Mutating a minibinder against FliJ

The target is the flagellar FliJ protein from Sphaerobacter.

Target sequence: MTPGSGQRKGFRLERVLEHRRRLTEAAEQQLALTIQKRLKVEAALQQIQGARTATSAYLEERAASGELDLTTLAAAEAYDARLRSEASARRRERAEALVQESAARAELIDRRIDERVLERLKERTLREQRERDEAAARQALDEIATLRYARAMSNGAGYGR

Starting binder sequence: KKKKDEDEDEDEDDEEEVNRIIIELIKEFFKAKAGGDGSGVVKALKIIIAFLKKLLAKAAENGDPEVQILLRLVIRFFQRQLDEAEKKLRRRA

Structure prediction before any mutation:
Amino acid sequence: MTPGSGQRKGFRLERVLEHRRRLTEAAEQQLALTIQKRLKVEAALQQIQGARTATSAYLEERAASGELDLTTLAAAEAYDARLRSEASARRRERAEALVQESAARAELIDRRIDERVLERLKERTLREQRERDEAAARQALDEIATLRYARAMSNGAGYGR
Amino acid sequence: KKKKDEDEDEDEDDEEEVNRIIIELIKEFFKAKAGGDGSGVVKALKIIIAFLKKLLAKAAENGDPEVQILLRLVIRFFQRQLDEAEKKLRRRA
């Protein structure tokens, strides 16, 4: 391997880093989907609670106006029972969504750590290469100055003082 | 003869009086609920349920199945409210 062909080593590390970045992107997308699912379930629970509150307010208004009858109360009971059943199902869905969100968040953290480890290695490798290049340049310049000094001293050696 | 007419009028007046009593009790329940009076809500609900159960027994005696079904649903509505109200009072105690 020649000094100018270090691309083979960097190419292998670069492909692994790119793969880990894709895994991180997939984990980010999965987390976003789990959050969206949770928010949809929470919105549904809020709508159900709003409907139950509206039903209670309707009954109160009808009672105050003297228009409330037993048929209306029976219908409201049947409707509220359906709302309670739906809310129970939505609460179970929310619990499942929270578990999925927690797992997706943990996965994203792991993928970002894996990516960061390789990013640090790449940065160290590039820094060490720059340091070797700079040291070689300084050594070459110092060697040139030493040769110039030695030549000047030789030119003056015939005078001897 | 005249007594028969009064008996028919008394039955109609009794039915109207019962309906009026039910509506007044329901209004008292909603008023107590709006005021946040948990003890008052429980008291009102117990009175309403007891009265409705007497009406259910009378409907069963008269052989009136539509009224029985209606009253059972309404009793269930208020019984559920009572159960919830008693749970709230126990949590605060």

Every structure and outcome here is a model's prediction, and none has been tested by experiment.

1. The starting binder is our template, and the model cannot place it reliably on FliJ, so its contacts are unknown. We change I to V at position 23 and F to M at 30 in its first helix, plus L to V at 70 and V to L at 74 in its third. Does FliJ get a stronger partner? Prediction: no, a weaker one. The placement stays uncertain, so contacts cannot explain why.

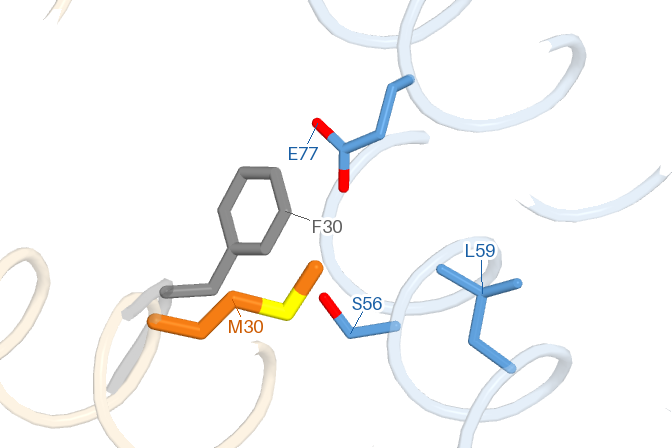
F to M at position 30 near target S56, L59 and E77, with the old side chain gray, the new one orange and the target's residues blue. Here and below, any dashes link polar atoms that lie close in one sampled model; the text goes by what most predictions agree on, which may be fewer bonds.

2. Is F to D at position 30, on its own, bad news for binding? Prediction: yes, it's bad news. Neither version docks convincingly. Trading an oily ring for a small charged group may remove a useful hydrophobic surface, but that is a guess from chemistry alone.

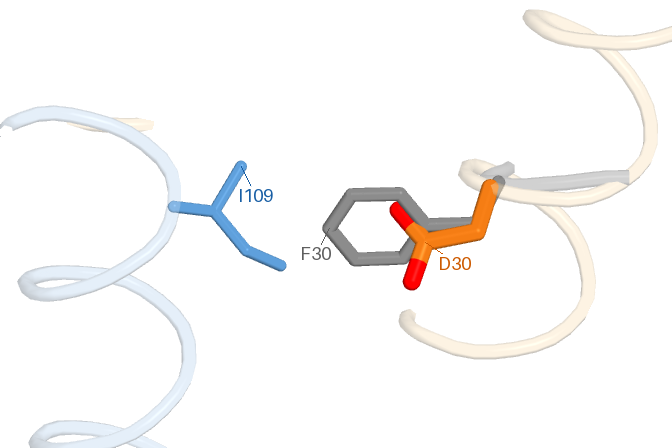
F to D at position 30 near target I109, with the two binders superimposed.

3. In the binder's third helix, we change F to L at position 77, F to H at 78 and R to N at 80. Do we lose affinity? Prediction: yes, affinity falls. The mutant gives up two phenyl rings and a charge, but with no trustworthy pose we cannot tell which matters.

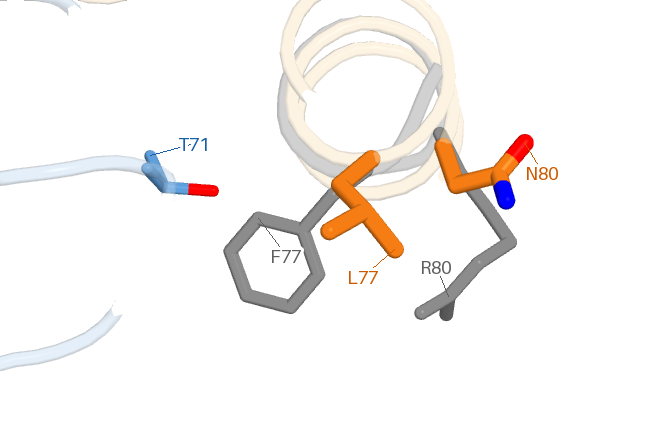
F to L at position 77 and R to N at 80 near target T71, with the two binders superimposed.

4. Now F to L at position 77 comes with R to K at 80 and, in the first helix, I to F at 22. Does this make a stronger partner? Prediction: no, a weaker one, again without a dependable pose. This mutant and the last both lose the ring at 77, which hints at its value, though neither isolates it.

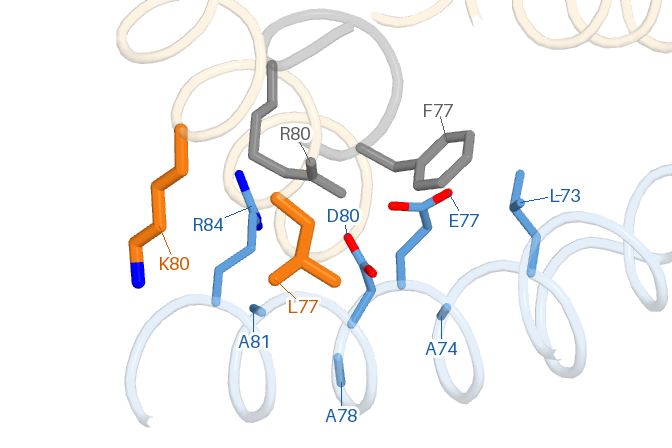
F to L at position 77 and R to K at 80, with target L73, A74, E77, D80 and R84.

5. Is I to L at position 23, in the first helix, bad news for binding? Prediction: no, it's very good news. The model now docks the binder confidently, with its L23 against the target's L68 and D69. Leucine has the same atoms as isoleucine but branches farther from the backbone, which probably suits both the helix and the fit against this target loop. This mutant becomes the template.

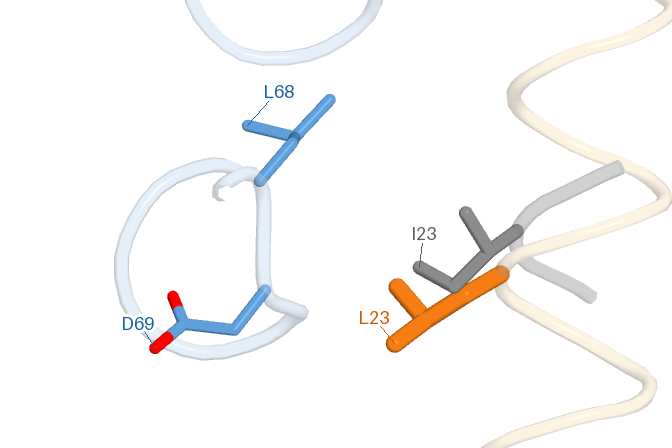
I to L at position 23, with target L68 and D69.

6. We change L to A at position 73, F to Y at 77 and R to H at 80. The binder's L73 touches target A74, E77 and A78, and its F77 touches target L59, L73 and E77. Its R80 forms salt bridges with target E77 and D80 but sits near the positive R52 and R84. Do we lose affinity? Prediction: no, we gain it. The binder's A73 keeps only target A74, its Y77 meets target L59, E77 and D80, and its H80 hydrogen-bonds to target R84. The first helix also gains contacts with target A63, G66 and L68, while binder L70 loses target T71. Less charge repulsion and a closer fit may both help. All three mutations go into the template.

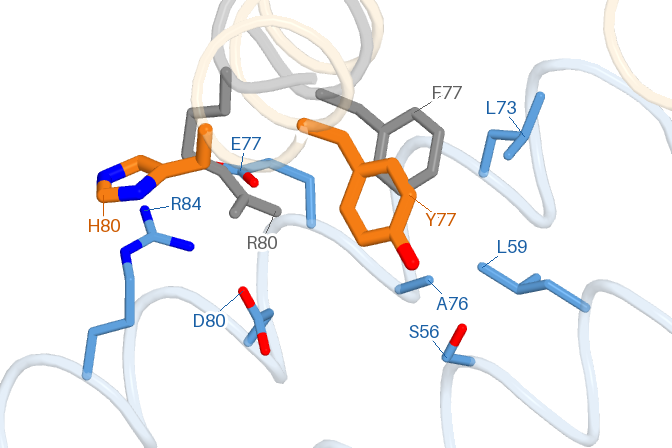
F to Y at position 77 and R to H at 80, with target L59, E77, D80 and R84.

7. Next come D to K at position 7, I to V at 26, L to K at 70 and Y to F at 77. The binder's D7 has no lasting contact, its I26 touches target L68, its L70 meets the target's own L70, and its Y77 lies against target L59, E77 and D80. Is this a stronger partner? Prediction: no, an equivalent one. The binder's V26 and F77 keep the same neighbors, suggesting that the tyrosine hydroxyl is dispensable. Its K70 reaches target A74 and hydrogen-bonds to T71, with no net gain. The template stays.

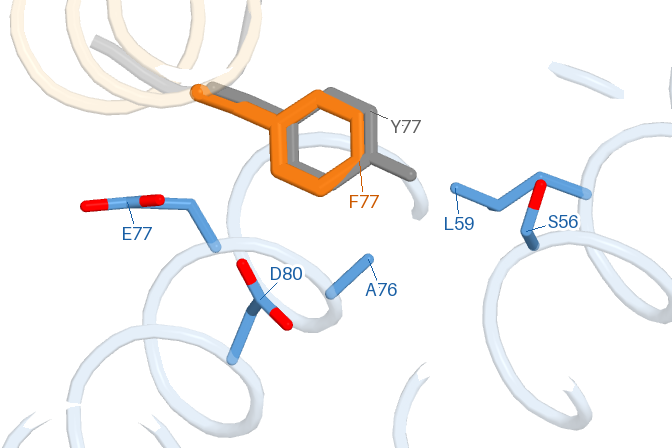
Y to F at position 77, with target L59, E77 and D80.

8. We try K to Y at position 27, F to T at 30, L to Y at 70 and Y to N at 77. The binder's K27 rests on target A63 and A64, and its F30 on L59, E60 and A63; positions 70 and 77 sit as before. Is this bad news for binding? Prediction: yes, very bad news. The model can no longer settle on a pose. Losing both rings that cover target L59 is a plausible cause, though the new tyrosines could also crowd the interface.

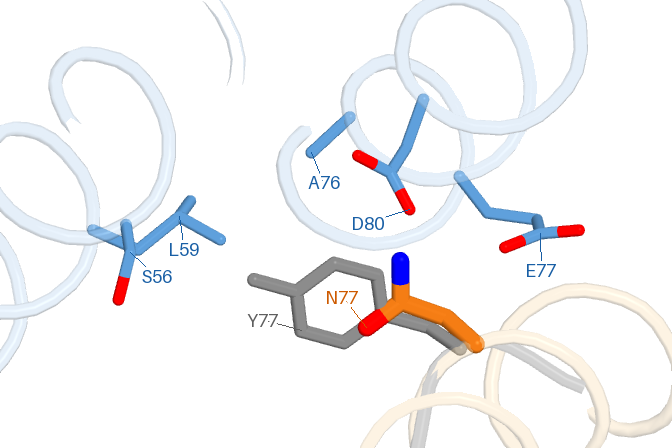
Y to N at position 77, superimposed on the template's pose, with target L59, E77 and D80.

9. Here we change F to T at position 30, A to V at 73 and V to H at 74. The binder's F30 covers target L59, E60 and A63, its A73 touches target A74, and its V74 lies against target L70, L73 and A74. Do we lose affinity? Prediction: yes, it falls sharply, and the docking becomes unreliable. The missing ring is again a suspect, as is a bulky, polar histidine facing target leucines.

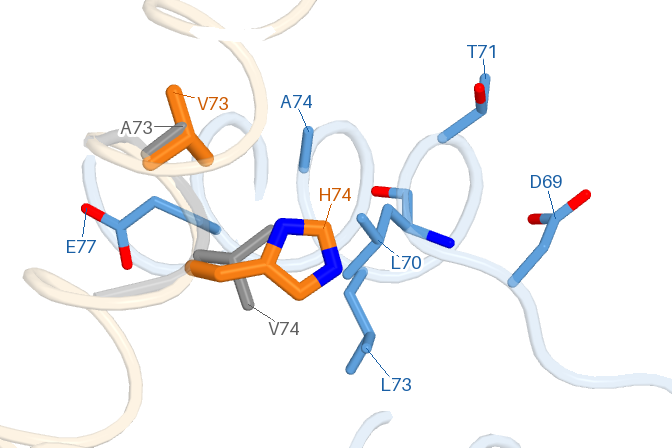
V to H at position 74 and A to V at 73, superimposed on the template's pose, with target L70, L73 and A74.

10. In the third helix, we change P to K at position 65, L to K at 70, V to A at 74 and R to S at 76. The binder's P65 has no steady contact, its L70 touches target L70, its V74 meets target L70, L73 and A74, and its R76 forms a salt bridge with target E77. Is this a stronger partner? Prediction: yes, a stronger one. The binder's K70 stretches along target L70, T71 and A74, hydrogen-bonding to T71. Its A74 touches only target L73, its S76 hydrogen-bonds to target E77, and its A73 now reaches E77 too, while K65 stays clear. Smaller side chains may let the helices nestle closer, and K70 brought no net gain in mutant 7, but no mutation is isolated here. All four join the template.

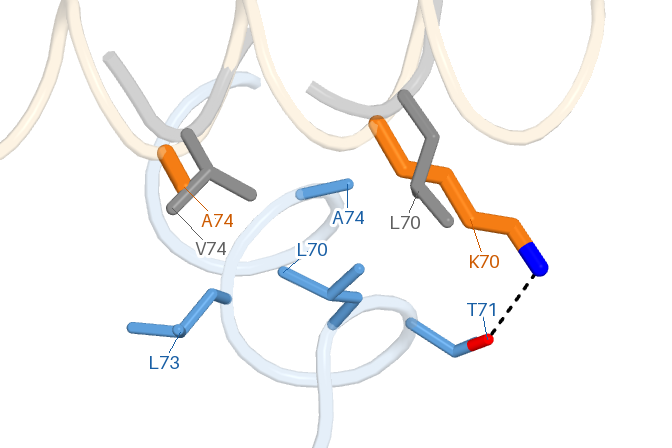
L to K at position 70 and V to A at 74, with target L70, T71, L73 and A74.

11. The binder's N19, in the first helix, has no regular partner on the target. Is N to S at position 19 bad news for binding? Prediction: no, neither good nor bad. Serine makes no lasting contact either, which probably explains the indifference. We keep the template.

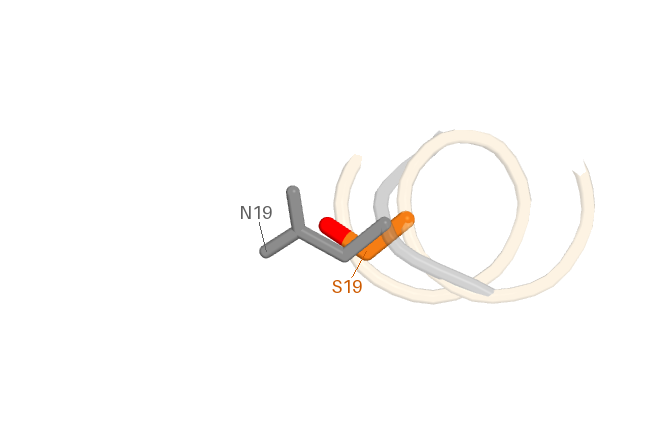
N to S at position 19, with no target residue close enough to draw.

12. We change A to N at position 34, G to Y at 38 and E to K at 86, one in each binder helix and none in steady contact with FliJ. Do we lose affinity? Prediction: no, affinity is kept. The binder's N34 adds a hydrogen bond to target E60, while the other two stay off the interface. That bond may merely replace one to water. The template is unchanged.

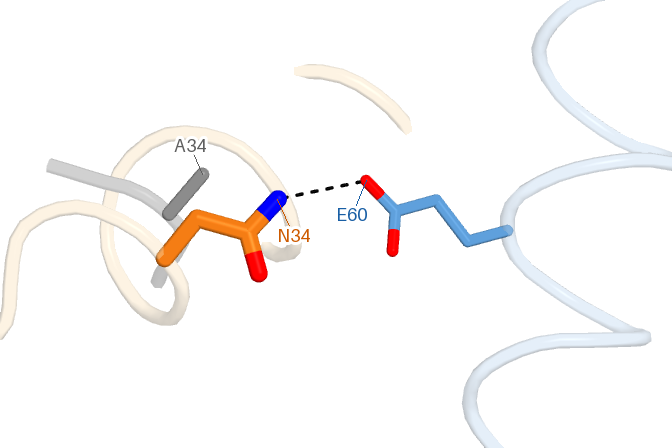
A to N at position 34, with target E60.

13. The binder's K70 runs along target L70, T71 and A74 and hydrogen-bonds to T71. Does K to R at position 70 make a stronger partner? Prediction: no, an equivalent one. Arginine, also long and positive, reproduces those contacts, so the template keeps lysine.

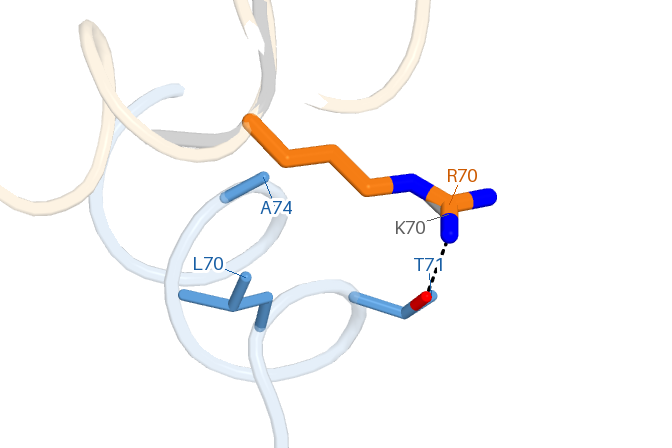
K to R at position 70, with target L70, T71 and A74.

14. K to E at position 70 reverses the charge beside those same target residues. Is that bad news for binding? Prediction: no, neither good nor bad. Glutamate keeps the same neighbors and the hydrogen bond to target T71. The site seems to accept a flexible stem with a polar tip of either charge. Lysine stays.

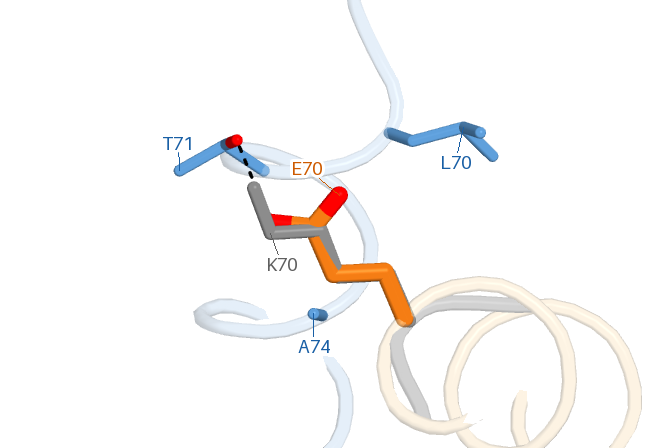
K to E at position 70, with target L70, T71 and A74.

15. We change I to W at position 26, K to S at 27, A to Q at 73 and H to Q at 80. The binder's I26 touches target L68, its K27 target A63 and A64, its A73 target A74 and E77, and its H80 hydrogen-bonds to target R84. Do we lose affinity? Prediction: yes, a great deal, and the pose is no longer credible. Tryptophan may be too large beside target L68, and serine too short to cover the alanines, but the four effects cannot be separated.

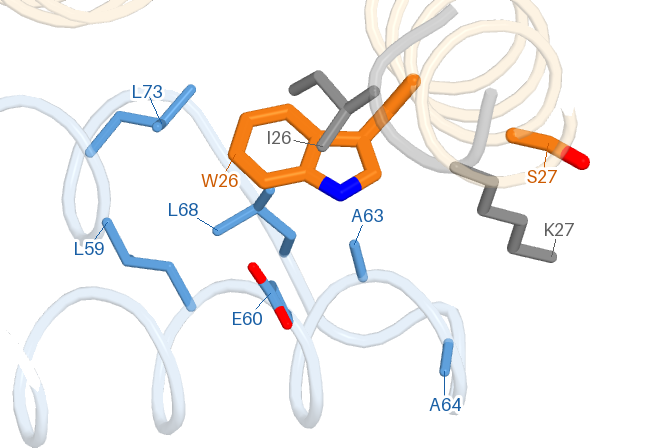
I to W at position 26 and K to S at 27, with target L59, A63, A64 and L68.

16. Now we try K to S at position 1 on the binder's tip, A to I at 60 in its second helix and E to I at 66 in its third. None holds a contact with FliJ. Is this a stronger partner? Prediction: no, an equivalent one. The replacements find no partners either, so the extra hydrophobic surface apparently goes unused. The template stands.

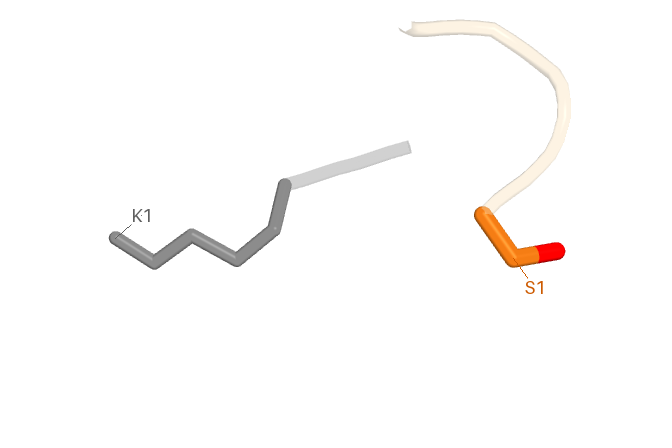
K to S at position 1, with the binders superimposed and no target residue close enough to draw.

17. We combine E to A at position 17, A to N at 34, Q to T at 79 and E to F at 84. Of these, only the binder's E84 engages FliJ, through a salt bridge with target R52. Is this bad news for binding? Prediction: no, neither good nor bad. The bridge disappears and binder N34 again bonds to target E60. Either both interactions are minor or they offset each other. We keep the template.

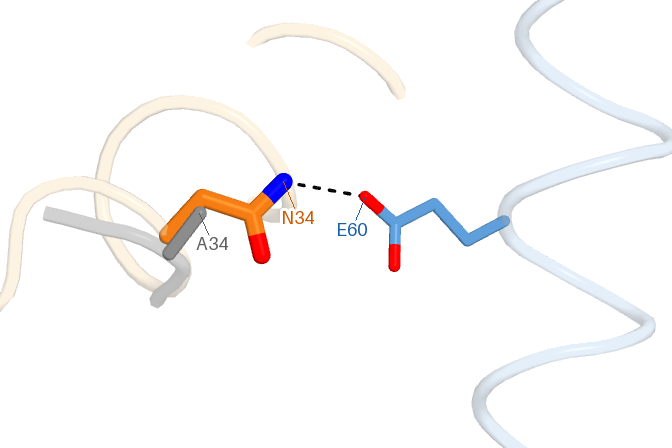
A to N at position 34, with target E60.

18. We change N to S at position 19, A to N at 34 and D to A at 83, all binder sites without a persistent contact. Do we lose affinity? Prediction: no, affinity is kept. Only N34 reaches the target, and its hydrogen bond to E60 once more brings no evident benefit. The template stays.

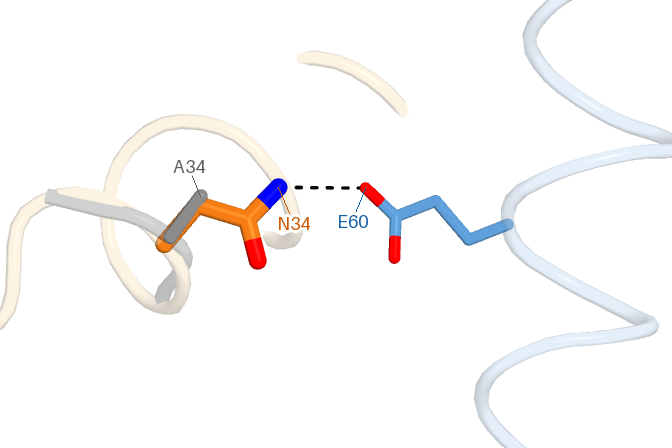
A to N at position 34, with target E60.

The best design overall is mutant 10, which carries the mutations of mutants 5 and 6 along with its own. It has a confidently modelled interface and is predicted to bind far better than the start.

Final binder sequence: KKKKDEDEDEDEDDEEEVNRIILELIKEFFKAKAGGDGSGVVKALKIIIAFLKKLLAKAAENGDKEVQIKLRAAISYFQHQLDEAEKKLRRRA

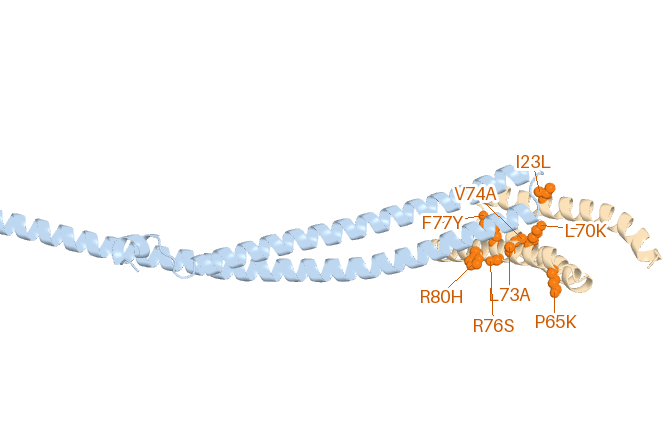
The whole final complex, with the target pale blue, the binder pale orange and the side chains that differ from the start as orange spheres.

So what does FliJ want? The predictions favor a binder that lays two helices over the target's L59, A63, L68, L70, L73 and A74. On the binder's first helix, leucine at 23 is the clearest preference, fitting against target A63, G66 and L68. Beside it, the predictions favor a modest hydrophobic residue at 26, the long stem of lysine at 27 and phenylalanine at 30.

On the third helix, they favor an aromatic ring at 77, either Y or F, which shares target L59 with binder F30. Binder L71 and F78 cover the target's L70 and L73 respectively, though neither is tested alone. Small residues at 73, 74 and 76 and histidine at 80 are favored as parts of combinations, and position 70 takes K, R or E equally well.

The predictions argue against giving up the rings at 30 and 77, and for caution with bulk at 26 or 74, although most of that evidence comes from grouped mutations. An extra hydrogen bond to target E60, or changes away from the interface, offer no predicted gain.